# Minibinder variants against a Suillus YCII-related domain-containing protein

The binder covers a mostly helical surface of a YCII-related domain-containing protein from Suillus. Alanine, leucine and proline form a nonpolar patch there, bordered by glutamine, arginine and lysine, with a short alanine-glycine stretch alongside. The 94-residue minibinder meets this surface with its second, third and fourth helices and their connecting loops.

Target sequence: MSSTPSLSKFVVWAPDYADEGALQRRLAVRPAHLENIKKLVSQGILRLGGGFMTPESVDAAAGDKKFLGSCIIYEGENIDDVRKLVEEDVYYKNDVWDKEKLVVLPIALATALPPVPS

Starting binder sequence: SFDEAVKEFLKKLPPDKAKKVKEVVDSFKKYGENDPDEESVEDAIMQAKAFKKDPKAMAKFFGLSLEEIAVLAELFEKLVPENKERYEEAKRRR

Predicted starting complex, target first:
Amino acid sequence: MSSTPSLSKFVVWAPDYADEGALQRRLAVRPAHLENIKKLVSQGILRLGGGFMTPESVDAAAGDKKFLGSCIIYEGENIDDVRKLVEEDVYYKNDVWDKEKLVVLPIALATALPPVPS
Amino acid sequence: SFDEAVKEFLKKLPPDKAKKVKEVVDSFKKYGENDPDEESVEDAIMQAKAFKKDPKAMAKFFGLSLEEIAVLAELFEKLVPENKERYEEAKRRR
């Protein structure tokens, strides 16, 4: 039997800072954030992710959507590896995610996630 | 052209500010080139509008004057139609 480390899944709930500039900081670095996400998805590390928004944003035009934070499911060997991924994210580094409200917890999934690419 | 306008803008900035602006502009351009989808167009629109909605926040983030932010905002407005064109081209290939 292999001694290969098993992977667990972790949810990250990352509200943005509440100051008036946080949304602008998020928008400015979002393409870089998505590039990192694309890499982590291809590696099977990031399994699900998105930005949560105000309820009014559901029907809003793209320029009027108001993002409030991120929700991500990572795979990792332990919670500290996931915390490192969070701290390396441009949203963390550029004061988009509120560091005091950030939550990282293991999650037991009741439903399937999208498959890992290739 | 967009690339020429960006190059001329960057030449006027101190190296540290030019690096940050270039990284952001390049990330938006790469997104539209690599993933020409509806979201890449929406991101460009949202960014172009962000410069108009809160130019002081953008100035603080980039370490630029409001006058320099106005120039940068015009560059991002040009990115919107470029990303729309890339998206429409990708749709035709499907």
């Amino acid at each position: 039997m292999s001694s290969t480390p098993s992977l667990s899944k972790f949810v990250v709930w990352a509200p943005d800072y509440a100051d008036e500039g946080a949304l602008q900081r998020r928008l400015a670095v979002r393409p870089a954030h998505l590039e990192n996400i694309k890499k982590l998805v291809s590696q099977g590390i990031l399994r699900l992710g998105g930005g949560f928004m105000t309820p009014e944003s559901v029907d809003a035009a793209a320029g009027d959507k108001k993002f409030l934070g991120s929700c991500i499911i990572y795979e990792g060997e332990n919670i500290d590896d996931v915390r490192k991924l969070v701290e390396e994210d441009v949203y963390y580094k550029n004061d988009v995610w509120d560091k005091e409200k950030l939550v990282v917890l293991p999650i037991a999934l009741a439903t399937a996630l999208p498959p890992v690419p290739s | 052209s967009f690339d020429e306008a960006v190059k001329e803008f960057l030449k006027k900035l101190p190296p540290d500010k030019a690096k940050k602006v270039k990284e952001v502009v390049d990330s938006f351009k790469k997104y539209g080139e690599n993933d020409p989808d509806e979201e890449s167009v929406e991101d460009a629109i949202m960014q172009a509008k962000a410069f108009k909605k809160d130019p002081k926040a953008m100035a603080k983030f980039f370490g630029l004057s409001l006058e320099e932010i106005a120039v940068l905002a015009e560059l991002f407005e040009k990115l919107v139609p470029e990303n729309k064109e890339r998206y429409e081209e990708a749709k035709r290939r499907r």

All structures here are models, and each gain, loss or tie in binding is computed rather than measured. Every mutant is made from, and compared with, the best design so far, called the parent.

1. E39W replaces a glutamate on binder helix 3 that only grazes target R30. The mutant is predicted to bind better and becomes the parent. W39 lies against target R30, K65 and F67. The broad indole probably helps by covering the phenyl ring and the aliphatic stems of the basic residues, surface that glutamate leaves largely unused.

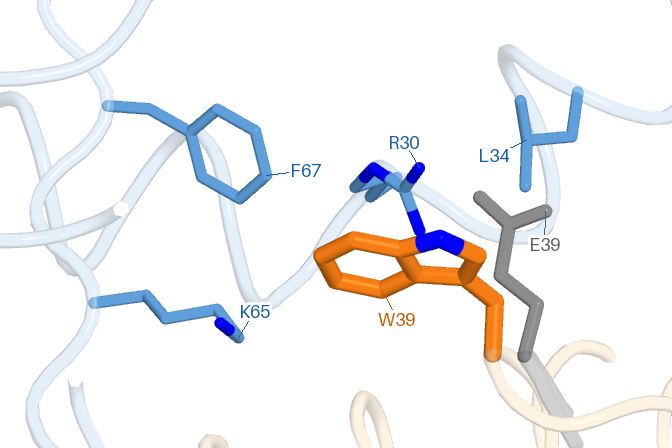
E39W beside target R30, L34, K65 and F67, with the old side chain gray, the new one orange and target residues blue. The close-ups each come from a single predicted structure, whose polar contacts are dashed; the description keeps to bonds found in a majority of the models.

2. D35F/L75I changes a binder loop aspartate that forms a salt bridge with target K38, and a helix 5 leucine with no consistent target contact. Predicted affinity falls sharply, and the parent stays. The complex cannot be modelled reliably. Losing the charge pair is a plausible cause, although the helix 5 substitution may contribute.

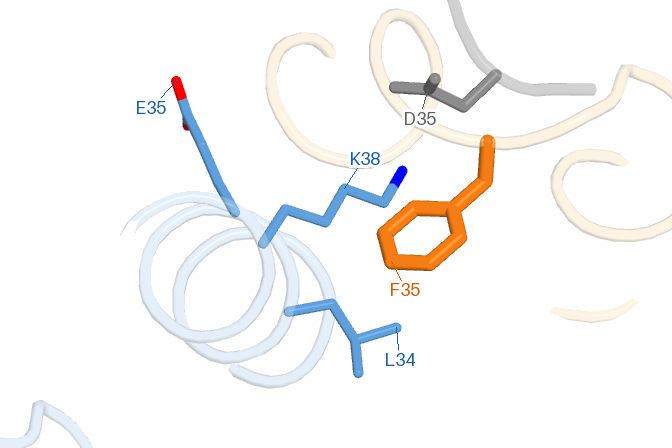
D35F laid onto the parent's pose, near target L34, E35 and K38.

3. F28L/M46E alters binder F28, which rests on target A28 and P31, and binder M46, which touches target L27 and G63. The pair is computed to be strongly unfavorable and is dropped. No dependable binding arrangement emerges. Glutamate would bring a charge against nonpolar surface, while leucine would remove a flat ring from beside the proline; either could be costly.

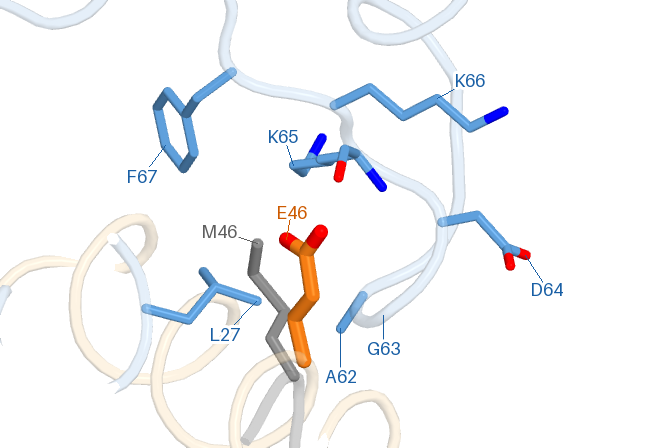
M46E laid onto the parent's pose, with target L27 and the stretch from A62 to F67.

4. F28L/A50V again removes the ring from target A28 and P31, and enlarges a helix 3 alanine that brushes target Q24 and L27. This mutant is predicted to bind much worse and is set aside. Its placement on the target is uncertain. Suspicion falls on F28L, shared with the previous mutant, but it is never tested alone, and valine could also crowd the interface.

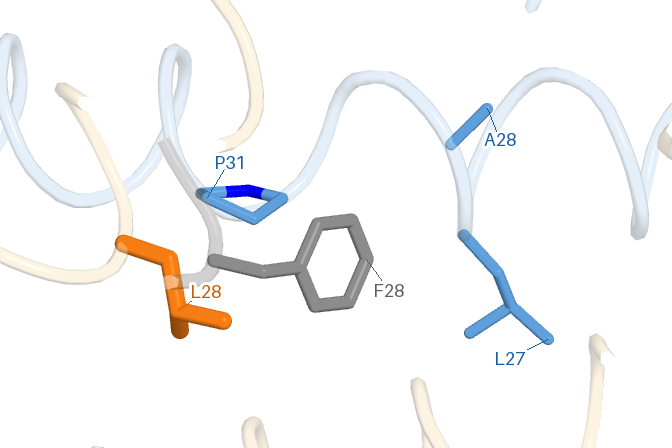
F28L beside target L27, A28 and P31.

5. M58D puts aspartate in place of a helix 4 methionine that leans on target Q24. Predicted affinity drops steeply, so methionine stays. There is no trustworthy model of the new contacts. A short, charged side chain probably cannot supply methionine's packing, whether against the target or among the binder's own helices.

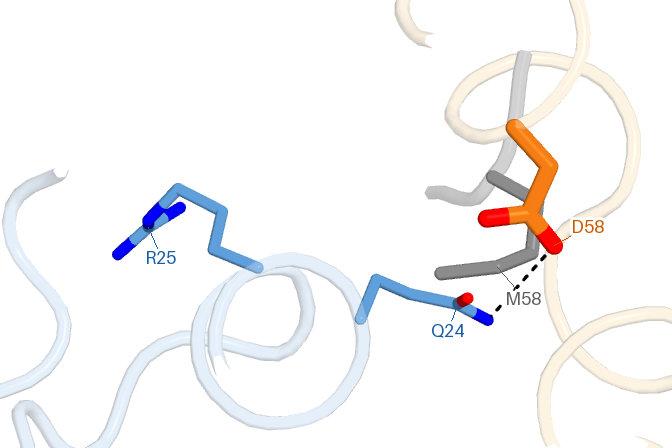
M58D beside target Q24 and R25.

6. I45E/F61R introduces charges at binder I45, which has no persistent target contact, and binder F61, which lies against target R25, A28 and N94. The combination is computed to be highly unfavorable and is not kept. The bound position is unresolved. Arginine at 61 would trade aromatic packing for a positive charge near target R25, a likely penalty that cannot be separated from the effect of I45E.

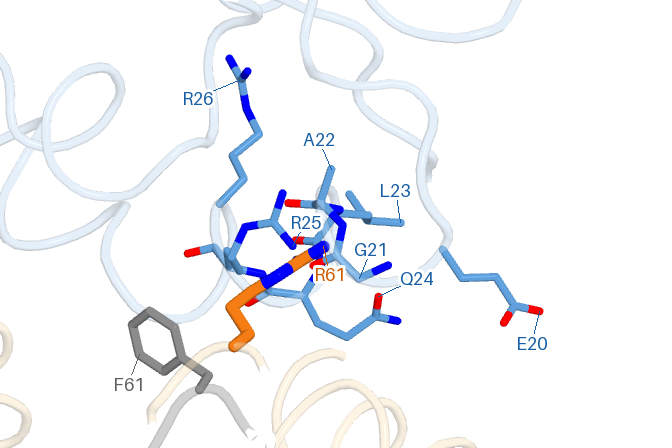
F61R laid onto the parent's pose, with target residues E20 through R26.

7. S27L/Q47F changes a helix 2 serine touching target P31 and A32, and a helix 3 glutamine that contacts target A28 and hydrogen bonds to its backbone. The mutant is predicted to bind far worse, leaving the parent in place. No convincing complex results. Both replacements are bulkier, and either may be hard to accommodate so close to the target helix.

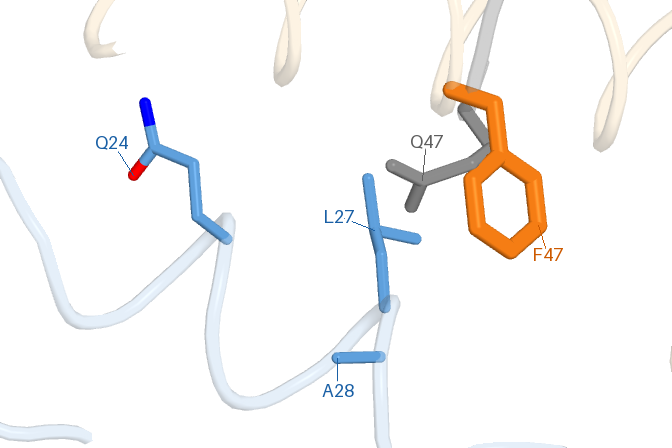
Q47F beside target Q24, L27 and A28.

8. Y31M/I45W replaces the helix 2 tyrosine covering target P31 and L34, and enlarges binder I45, still without a regular target partner. Predicted affinity falls, and neither substitution is retained. M31 keeps target P31 but loses L34, W45 only skims target G63, and binder W39 loses target K65. The tryptophan apparently adds too little to offset the lost packing.

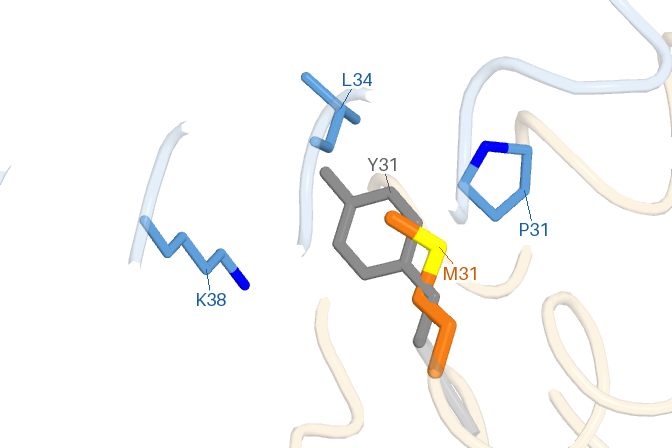
Y31M beside target P31, L34 and K38.

9. F28H/E74K exchanges the phenyl ring on target A28 and P31 for an imidazole, and reverses a helix 5 charge outside the interface. The pair is computed to be favorable, and both substitutions join W39 in the parent. H28 still touches target P31 and now hydrogen bonds to the backbone of target A28, while K74 makes no lasting contact. That bond is the likelier explanation, though neither substitution is tested alone.

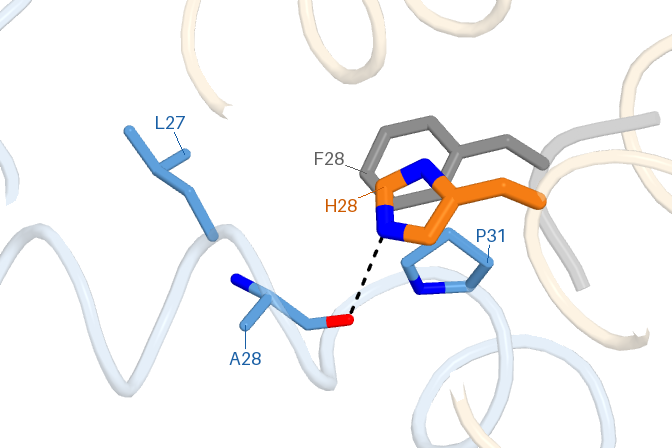
F28H beside target L27, A28 and P31.

10. H28I replaces the binder histidine that bonds to the target A28 backbone and rests on P31. Binding is predicted to be much worse, so histidine remains. The mutant cannot be placed with confidence. Isoleucine has neither a flat ring nor a hydrogen-bonding side chain, which suggests that hydrophobic bulk alone does not suit this position.

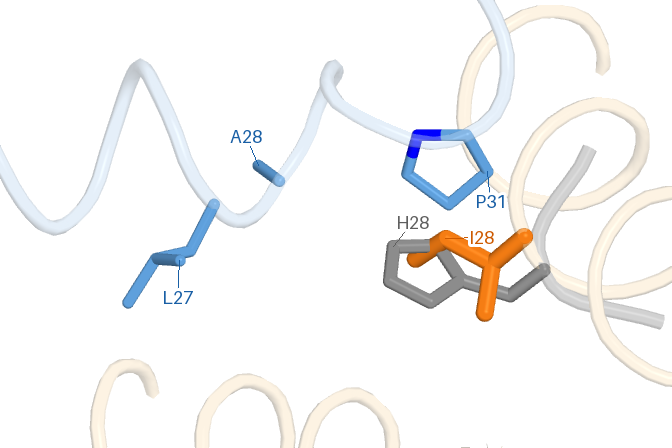
H28I laid onto the parent's pose, near target L27, A28 and P31.

11. D43E lengthens the helix 3 acid that forms a salt bridge with target R30. Predicted affinity is essentially unchanged, and the parent keeps aspartate. E43 preserves the bridge. Binder H28 and A57 gain packing on target A28 and Q24, respectively, while binder S27 loses target P31 and A32. The charge seems to matter more here than the exact reach.

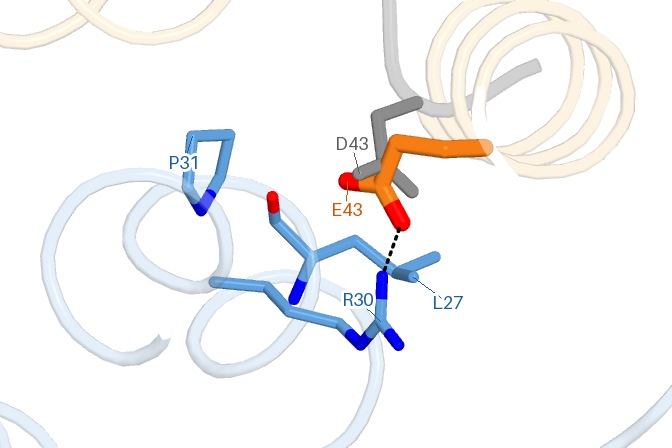
D43E beside target L27, R30 and P31.

12. W39Y/D43W changes the binder tryptophan, now touching target R30, A62, K65 and F67, along with the aspartate paired with R30. The result is computed to be very unfavorable and is discarded. Y39 holds no stable contact, W43 lies on target R30 and L34, and binder S27 loses target P31. The new packing probably cannot replace both the original indole contacts and the salt bridge.

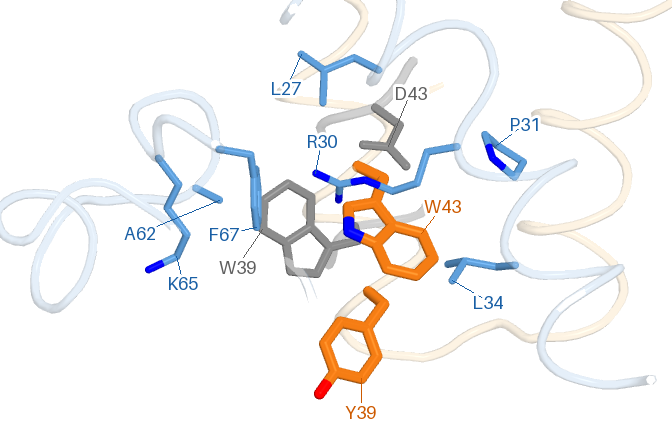
W39Y and D43W with target L27, R30, P31, L34, A62, K65 and F67.

13. E42N/Q47M alters two helix 3 residues: a glutamate against target A62 and G63, and the glutamine bonded to the target A28 backbone. Predicted affinity rises greatly, and this mutant becomes the parent. N42 keeps target A62, and M47 nestles against target L27 and A28. Target Q24 gains a backbone hydrogen bond with binder A50 and packing from binder A57, while binder S27 and M46 give up some contacts. Flexible, nonpolar methionine may suit the leucine-alanine patch, and removing the charge at 42 may also help; their shares are unknown.

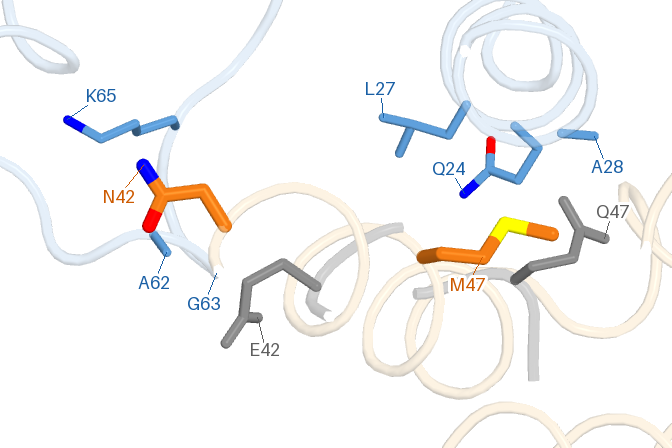
E42N and Q47M with target Q24, L27, A28, A62, G63 and K65.

14. S27I/H28Y enlarges a binder serine that now only brushes target A28, P31 and A32, and the histidine that touches P31 and bonds to the backbone of target L27 and A28. The mutant is predicted to bind far worse and is not carried forward. Both new residues contact target P31, but the backbone bonds disappear and binder Y31 leaves that proline. Binder E38 gains a salt bridge with target K65. The added bulk probably shifts the binder into a poorer fit.

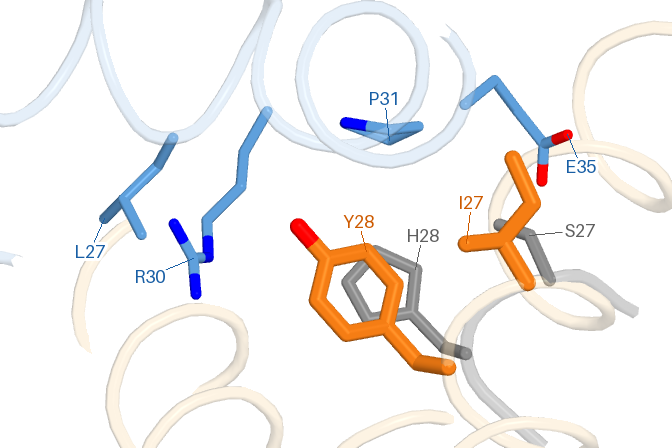
S27I and H28Y near target L27, R30, P31 and E35, with the parent laid onto the mutant's pose.

15. W39E/D43W effectively swaps the binder's indole and acid: W39 contacts target R30, M53, K65 and F67, while D43 pairs with R30. Predicted affinity falls a long way, and the parent stands. E39 takes over the salt bridge and W43 meets target L27, R30 and F67, but binder A50 loses its bond to target Q24. Similar chemistry is evidently insufficient when presented from different turns of the helix.

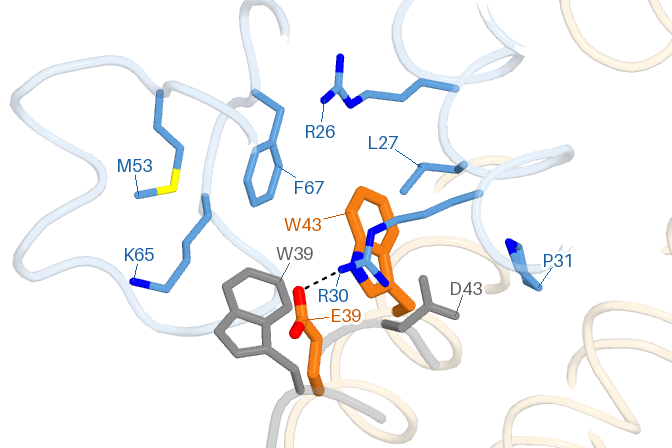
W39E and D43W with target R26, L27, R30, P31, M53, K65 and F67.

16. D43A trims away the binder carboxylate paired with target R30. The substitution is computed to be unfavorable, so aspartate is retained. A43 scarcely reaches the arginine, and binder W39 loses its packing on target R30, K65 and F67. Together with the neutral D43E result, this suggests that an acid at 43 both attracts R30 and helps organize the tryptophan's site.

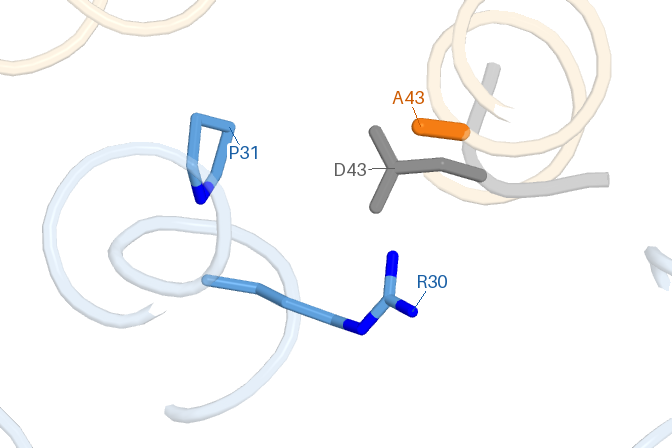
D43A beside target R30 and P31.

17. A57Y places a large ring where a helix 4 alanine meets target Q24. The mutant is predicted to bind much worse, and alanine stays. Y57 touches target G21, Q24 and R25 and hydrogen bonds to R25, and binder E38 pairs with target K65. However, binder W39 loses target R30, and binder M46 loses target K65 and F67. Tyrosine may act as a wedge, gaining local contacts while disturbing the seating of helix 3.

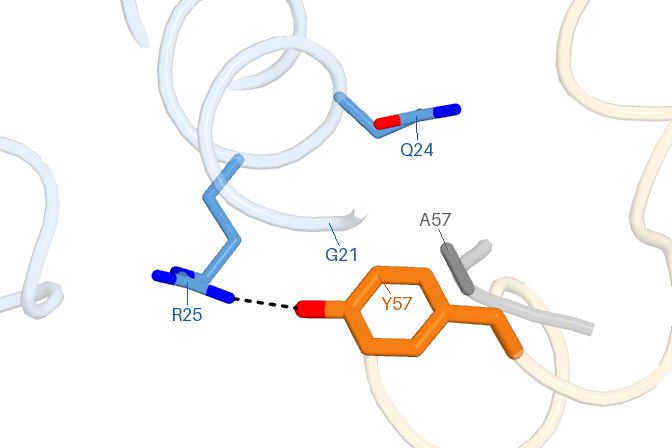
A57Y beside target G21, Q24 and R25.

18. D35A/K49M neutralizes the binder loop aspartate paired with target K38 and a helix 3 lysine resting on target G63. Predicted affinity falls sharply, and the parent is kept. No reliable complex is available to explain the loss. Both mutants that remove D35 fare badly, which points to its salt bridge, although each carries a second substitution.

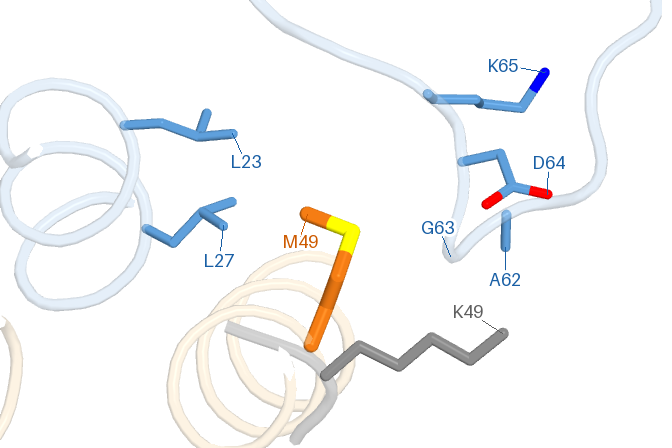
K49M laid onto the parent's pose, with target L23, L27 and A62 through K65.

The best design overall is mutant 13, which carries F28H/E39W/E42N/Q47M/E74K relative to the start. It is predicted to bind far better than the starting binder, and its interface is modelled with confidence.

Final binder sequence: SFDEAVKEFLKKLPPDKAKKVKEVVDSHKKYGENDPDEWSVNDAIMMAKAFKKDPKAMAKFFGLSLEEIAVLAKLFEKLVPENKERYEEAKRRR

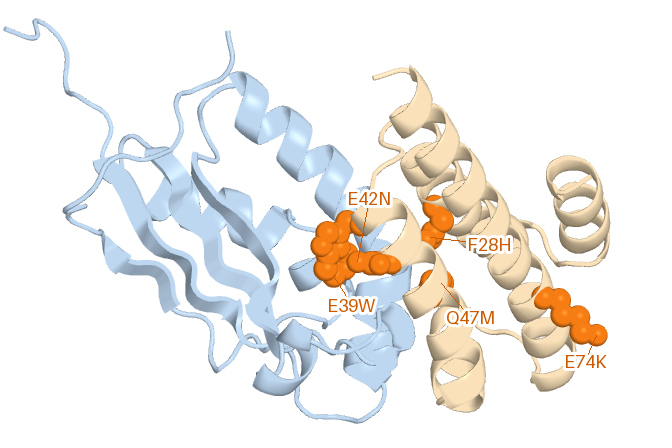
The whole final complex, with the target pale blue, the binder pale orange and side chains that differ from the start as orange spheres.

The predictions favor a binder that fits closely around target L27, A28 and P31. At binder position 28 they prefer histidine, a compact ring that can touch the proline while bonding to the target backbone. Beside it, the best design has aromatic Y31 over target P31 and L34, and flexible, nonpolar M46 and M47 on target L27. The support for these last three comes from paired substitutions, and M47 shares its credit with N42.

Around target R30, the predictions favor tryptophan at binder position 39, reaching target M53, K65 and F67, with either aspartate or glutamate at 43. Near target Q24 they favor a small residue at binder position 57 and methionine over aspartate at 58. Single substitutions support all of these preferences. With less certainty, the models also favor an acid at binder position 35 for target K38, and phenylalanine at 61 against target R25, A28 and V29.

The changes to avoid, on these predictions, are removing the acids that face target R30 and K38, putting charges at binder packing positions 46, 58 and 61, using branched aliphatic residues at 28, and adding bulk at 57 or, more tentatively, 27. A larger side chain is expected to help only where it fills available space and leaves the rest of the interface seated.